Side-chain changes in a nanobody against the CBM20 domain of rice DPE2

The target was the CBM20 carbohydrate-binding domain of DPE2, a 4-alpha-glucanotransferase from Oryza sativa subsp. japonica. The binder was a 115-residue nanobody.

Target sequence: KKSLNTVTLVFKLPYYTQWGQSLLIAGSEPALGSWNVKQGLSLSPVHQGNELIWSGRVSVATGFTCQYNYYVVDDNKNVLRSESGEKRKLVLPEGVQDGDVVEIRDWWQ

Starting nanobody: QLQLVESGGGLVQAGGSMRLSCAASRNLNFDGMGWHRQAPGKQRELVAKIAGGIIIYADSVKGRFTISRDNTKNTVYLQMNSLKVEDTAVYYCAADYNGGRLYYWGQGTQVTVSS

Predicted starting complex, target first:
Amino acid sequence: KKSLNTVTLVFKLPYYTQWGQSLLIAGSEPALGSWNVKQGLSLSPVHQGNELIWSGRVSVATGFTCQYNYYVVDDNKNVLRSESGEKRKLVLPEGVQDGDVVEIRDWWQ
Amino acid sequence: QLQLVESGGGLVQAGGSMRLSCAASRNLNFDGMGWHRQAPGKQRELVAKIAGGIIIYADSVKGRFTISRDNTKNTVYLQMNSLKVEDTAVYYCAADYNGGRLYYWGQGTQVTVSS
């Protein structure tokens, strides 16, 4: 049976921004812009109670693995702030299959 | 596709009891399994979780709810006693990896507590 072997990744990051700022993910794989911030995954803000949660989703292959970081950007995607330290690694759990939705909860570093 | 299938929800009178079950369609050796709930207009909140040898309950349910896990069936249960109207919510089963960093969610089951 020929089927699309994709997994939906849903990223969640609590982060308070000032007016004109937004969050973006850039990472090693093309789905995350191949480290080009202008081609990264733009996140959208959601208010949940007292929190501002930045969320974004992307469909990737079931064997997906990557490095990535979060960036605070302006309206032109100029980087205003980037995470410190080593880049984050994402390795999906063994047995992840087509159609699975995996939520990834991160905190700014 | 991995599915977390909730069962046991429905309508119950205040003061009553209800037992929720959640079975994972595949054994993926989750670090933890548990229950969250979301009442209308409110944020989804943790209700109870089993991870390793640790059990965590929300303050609002301590002493009334009991979580248990059957690893042979990859199933988690929530026994809810002394139910209150404020327990009315959609209850979601959740399973996680990496200490709660990666999550899988069920579709949810409605629990309605009438006075």

Numbering runs sequentially along each chain, with no antibody scheme applied. The site centered on the target strands Arg88 to Val91 and Val101 to Asp106, plus the loop joining them. Every structure and effect described here came from computational prediction and assessment of the interface, not from measurement.

In the starting model, the nanobody's CDR3 lay along the second of those strands, pairing backbone to backbone with target Glu103 and Arg105. CDR1 and the N-terminus met the loop, and framework Gln43 reached target Gln48. Each variant was compared with the best design up to that point, which I call the parent sequence.

With Y103L in CDR3, the binder ranked above the starting sequence in predicted binding. Tyrosine and leucine both made a backbone hydrogen bond with target Glu103 and rested against target Arg105. The aromatic ring thus seemed dispensable, although the unchanged contacts did not explain the gain. Leu103 was carried forward.

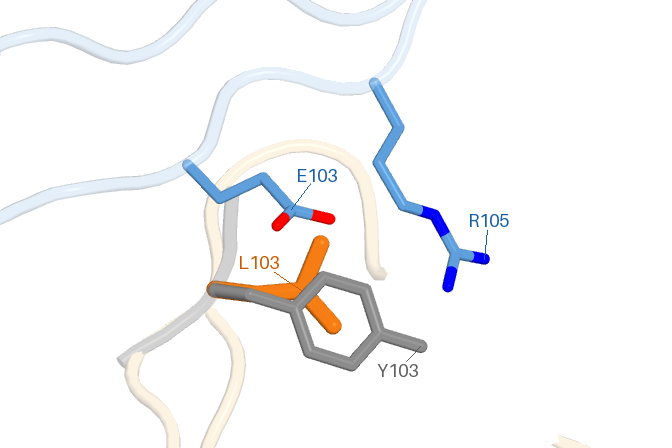
Y103L beside target Glu103 and Arg105, with the old side chain in gray, the new one in orange and target residues in blue. In every panel, a dashed line is a polar contact in that particular model; the text follows the consensus of the predictions, so the two can differ.

The short version for R101K, also in CDR3, was no predicted change in binding. Lysine preserved the salt bridge to target Asp106, the hydrogen bond to Tyr68 and the backbone pairing with Arg105, and still sat near the like charge of Arg88. It lost arginine's bond to the target Lys89 backbone but touched Ile104, apparently an even trade. Arg101 stayed.

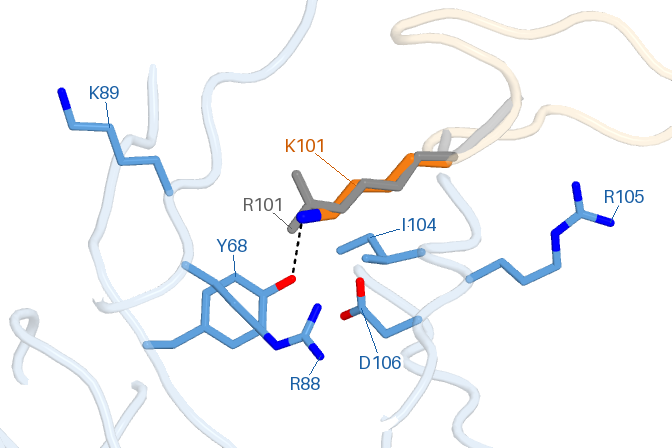
R101K among target Tyr68, Arg88, Lys89, Ile104, Arg105 and Asp106.

In the presence of D96E, modelled binding appeared enhanced. Neither acid at this CDR3 position made lasting contact with the target, and the only difference elsewhere was that binder Tyr104 stopped touching target Asp100. The longer side chain may have influenced the shape of CDR3, but the contacts gave no explanation. Glu96 joined the parent sequence.

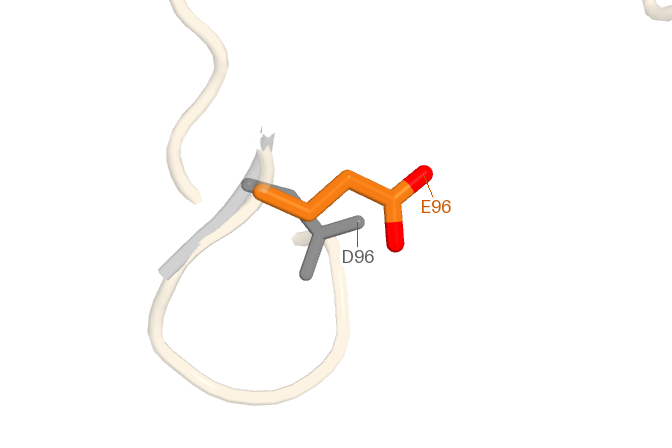
D96E, with no target residue near enough to be drawn.

I'd call R101N a loser by a wide margin for predicted binding. The short, neutral asparagine still paired with the target Arg105 backbone and hydrogen-bonded to Asp106, but gave up the salt bridge and the contacts with target Tyr68, Lys89 and Ile104. Farther away, binder Leu2 and Arg26 lost hydrogen bonds to the target loop, so the penalty may have reflected a broader shift in this particular parent. The change was dropped.

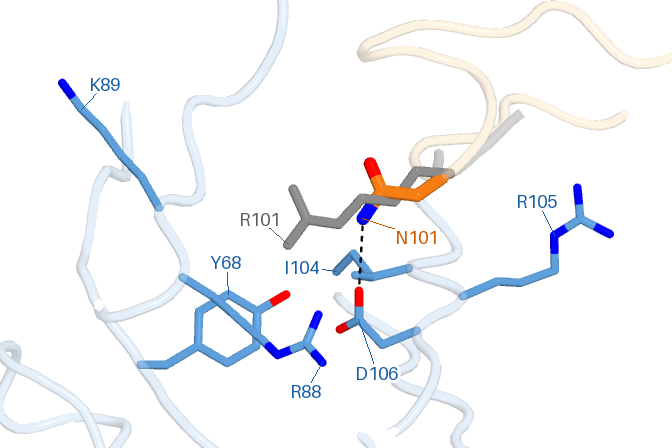
R101N with target Tyr68, Lys89, Ile104, Arg105 and Asp106.

Relative to the parent sequence, L102N made the computed interaction much weaker. Leu102, in CDR3, had nestled among target Leu90, Pro93, Val102 and Ile104, whereas the asparagine variant could not be placed reliably on the target. A polar amide was presumably a poor substitute on that hydrophobic patch, since burying it costs hydrogen bonds to water. Leucine stayed.

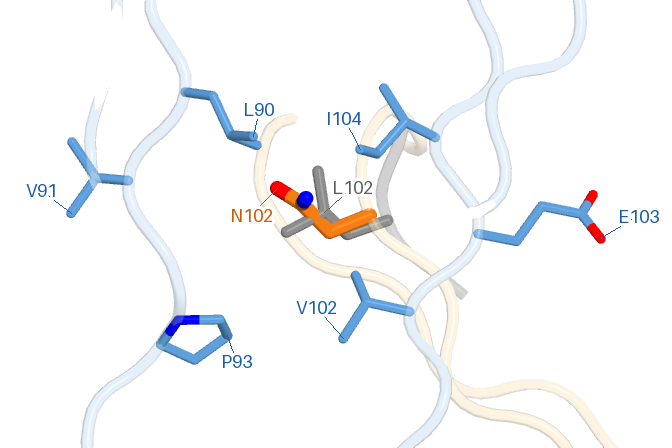
L102N facing target Leu90, Pro93, Val102 and Ile104.

With L102I, the binder was predicted to rank below the parent sequence. Isoleucine reached only target Pro93, letting go of Leu90, Val102 and Ile104, and the binder's N-terminal contacts rearranged. Isoleucine is just as greasy as leucine but branches closer to the backbone, which suggested that shape mattered here too. It was not kept.

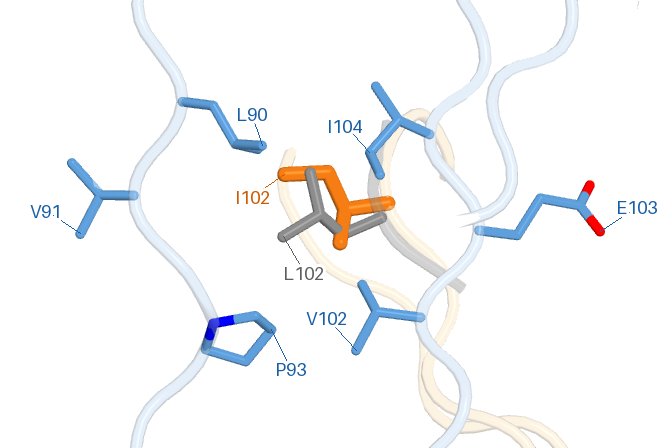
L102I alongside target Leu90, Pro93, Val102 and Ile104.

For Y104M, the short version was better predicted binding. In the parent sequence this CDR3 tyrosine leaned only on target Val102, while methionine touched both Val102 and Asp100. A flexible, unbranched side chain may have settled more easily than a rigid ring where the target loop runs into the strand. Met104 was carried forward.

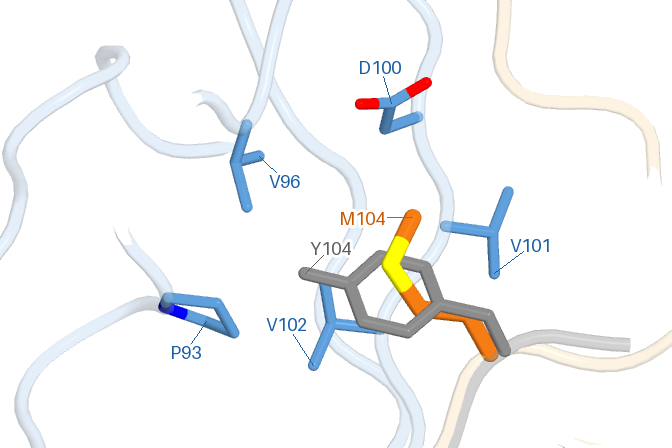
Y104M near target Pro93, Val96, Asp100, Val101 and Val102.

In the presence of L102E, computed binding appeared greatly diminished. Leucine's packing against target Leu90, Pro93, Val102 and Ile104 gave way to a complex too uncertain to interpret. The likely problem was the cost of stripping water from a carboxylate among nonpolar side chains that cannot balance its charge. The change was discarded.

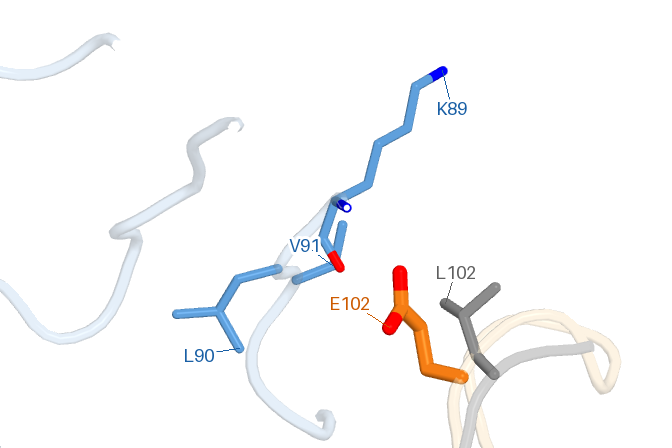
L102E, with the old binder laid onto the new pose, near target Lys89, Leu90 and Val91.

I'd call R101N, tried again on the parent sequence now carrying Met104, neutral for predicted binding. Asparagine again lost the salt bridge and the reach to target Tyr68 and Lys89 while bonding to Asp106. This time it added a hydrogen bond to the target Arg105 backbone, and binder Leu2 and Arg26 held on to the loop. Those differences may explain why the same change cost so much less in this background. Arg101 remained.

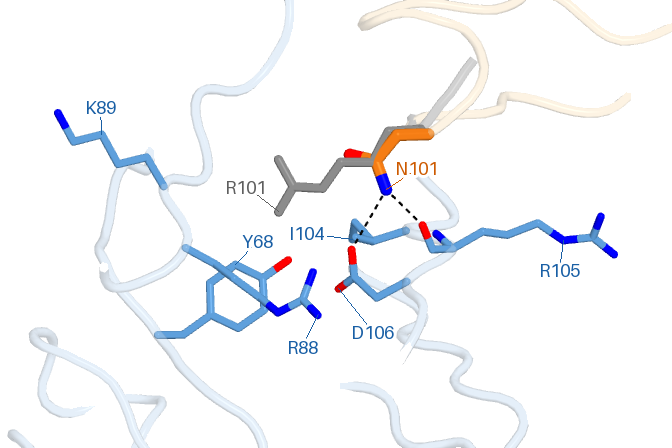
R101N in the Met104 background, with target Tyr68, Lys89, Arg105 and Asp106.

Compared with the parent sequence, R26N in CDR1 weakened the predicted interaction. Arginine had formed a salt bridge with target Asp100, bonded to the Gly95 backbone and lain against Gln97. Asparagine made no persistent contact, probably for lack of reach and charge. Binder Gln3 and Asn27 picked up hydrogen bonds to the loop, evidently without making up the loss, so Arg26 stayed.

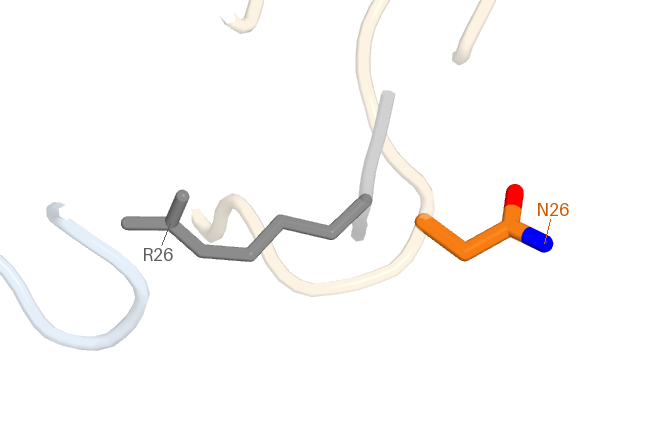
R26N, with the old binder laid onto the new pose and no target residue close enough to be drawn.

With R101E, the binder ranked alongside the parent sequence in expected binding. Reversing the charge replaced the salt bridge to target Asp106 with a like-charge approach and removed the bonds to Tyr68 and Lys89. However, it also took a positive charge away from target Arg88, while the Ile104 contact and Arg105 backbone pairing survived. Between an acid and a base, either charge may have been a compromise. The parent sequence was unchanged.

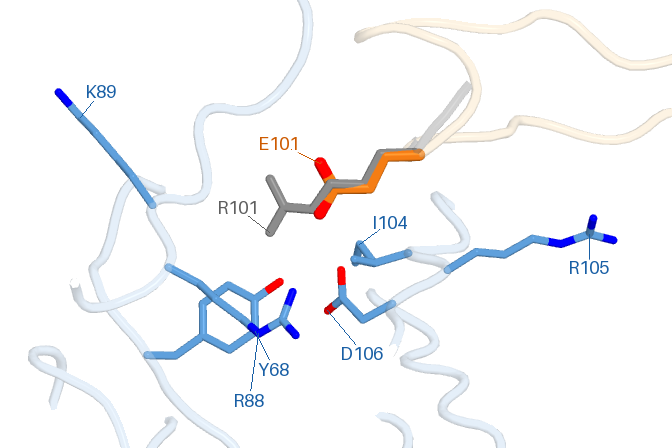
R101E among target Tyr68, Arg88, Ile104, Arg105 and Asp106.

In short, L103F was predicted to leave binding about where it was. Phenylalanine kept the backbone bond to target Glu103 and the contact with Arg105, though not leucine's packing against Glu103, and binder Met104 gained contact with target Val96. The backbone pairing seemed indifferent to which of these side chains it carried. Leu103 was retained.

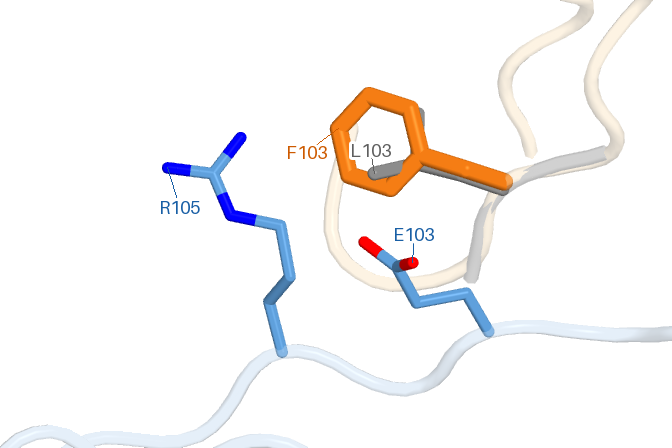
L103F beside target Glu103 and Arg105.

With L28A present in CDR1, modelled binding appeared enhanced. Alanine sat against target Gly95 just as leucine had, while binder Tyr97 gained contact with target Val96 and binder Arg101 lost contact with target Ile104. Glycine offers only backbone to lean on, so a methyl group may have been enough and allowed the loops to fit more comfortably. Ala28 was carried forward.

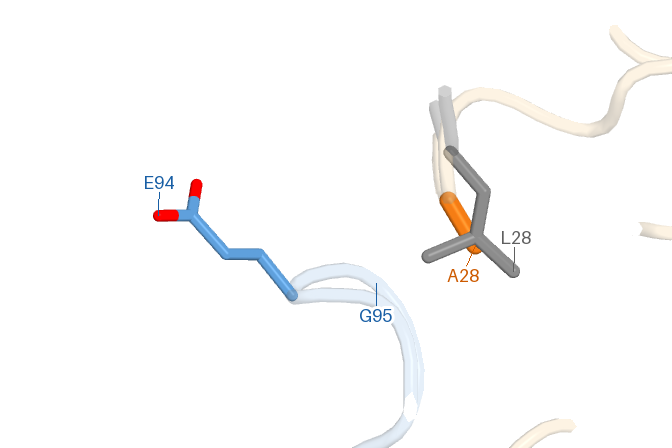
L28A next to target Glu94 and Gly95.

I'd call L102Q a loser for predicted binding. Glutamine found a hydrogen bond to the target Val91 backbone and still touched Val102, but lost Leu90, Pro93 and Ile104. Next door, binder Arg101 lost its bonds to target Tyr68 and Lys89. The new polar contact apparently could not repay the missing hydrophobic packing, and leucine stayed.

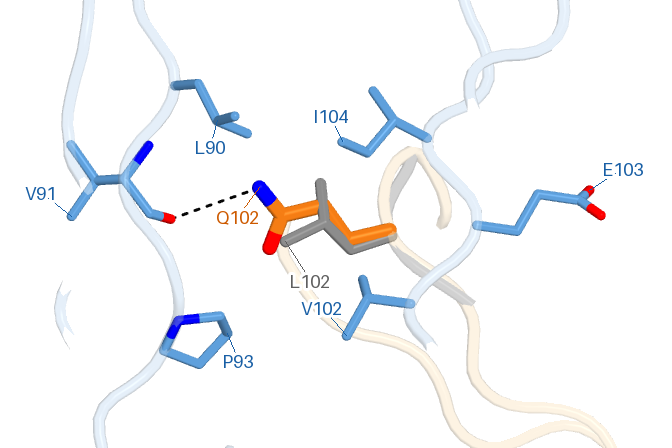
L102Q with target Leu90, Val91, Pro93, Val102 and Ile104.

Relative to the parent sequence, L102W made the predicted interaction far weaker. Where leucine had fitted among target Leu90, Pro93, Val102 and Ile104, tryptophan yielded no trustworthy binding geometry. My inference was that the indole, although largely hydrophobic, was too bulky for the space. It was not kept.

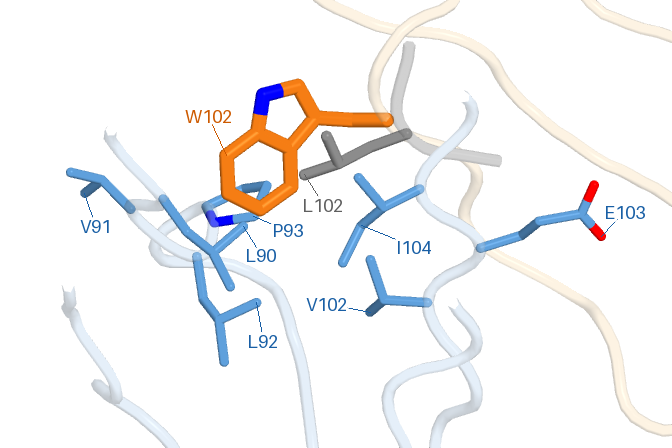
L102W facing target Leu90, Leu92, Pro93, Val102 and Ile104.

With A28Y, the binder ranked far below the parent sequence in predicted binding. Tyrosine still touched target Gly95, but binder Arg26 lost its bond to that residue, and binder Gln1 and Leu2 let go of target Gly99 and Asp100. New contacts from binder Gln3 and Gln43 did not compensate. The large ring probably displaced its neighbors from the target loop. Ala28 stayed.

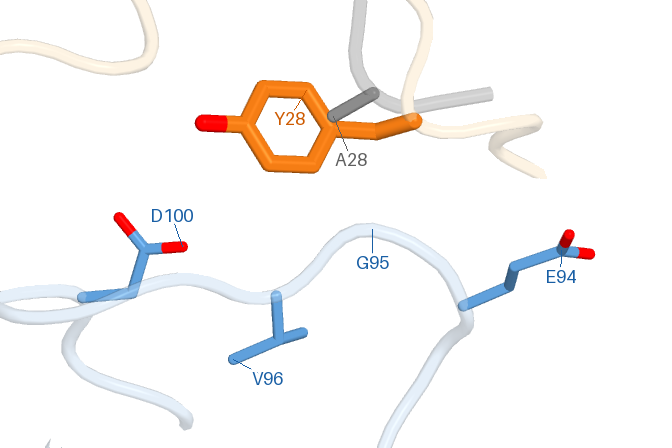
A28Y near target Glu94, Gly95, Val96 and Asp100.

The best design overall combined L28A, D96E, Y103L and Y104M. It ranked far above the starting nanobody in predicted binding, and its interface was modelled with confidence.

Final nanobody: QLQLVESGGGLVQAGGSMRLSCAASRNANFDGMGWHRQAPGKQRELVAKIAGGIIIYADSVKGRFTISRDNTKNTVYLQMNSLKVEDTAVYYCAAEYNGGRLLMWGQGTQVTVSS

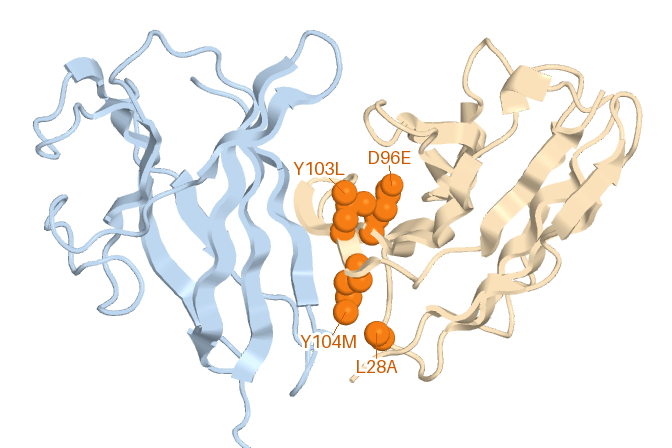
The final complex, with the target in pale blue, the binder in pale orange and the side chains that differ from the start as orange spheres.

Taken together, the predictions favored a CDR3 that paired its backbone with target Glu103 and Arg105 and set binder Leu102 into the patch formed by target Leu90, Pro93, Val102 and Ile104. That position appeared to need both leucine's hydrophobicity and its shape: isoleucine and glutamine fared worse, and asparagine, glutamate and tryptophan far worse.

The neighboring binder positions allowed more freedom. Leucine beat tyrosine at 103, with phenylalanine later matching it, and methionine beat tyrosine at 104. Position 101 accepted arginine, lysine or glutamate in the backgrounds tried, whereas asparagine was very costly in one parent and neutral in another. Glutamate was preferred to aspartate at 96 for no visible reason. Binder Gln43, Tyr97 and Trp105 also contacted the target but were never varied.

At the target loop, the models favored a long, positive Arg26 on the binder to reach target Asp100, and a small Ala28 against target Gly95. By these predictions, the things to avoid were a short, neutral side chain at binder position 26, bulk at 28, and polarity, charge, early branching or extra size at 102.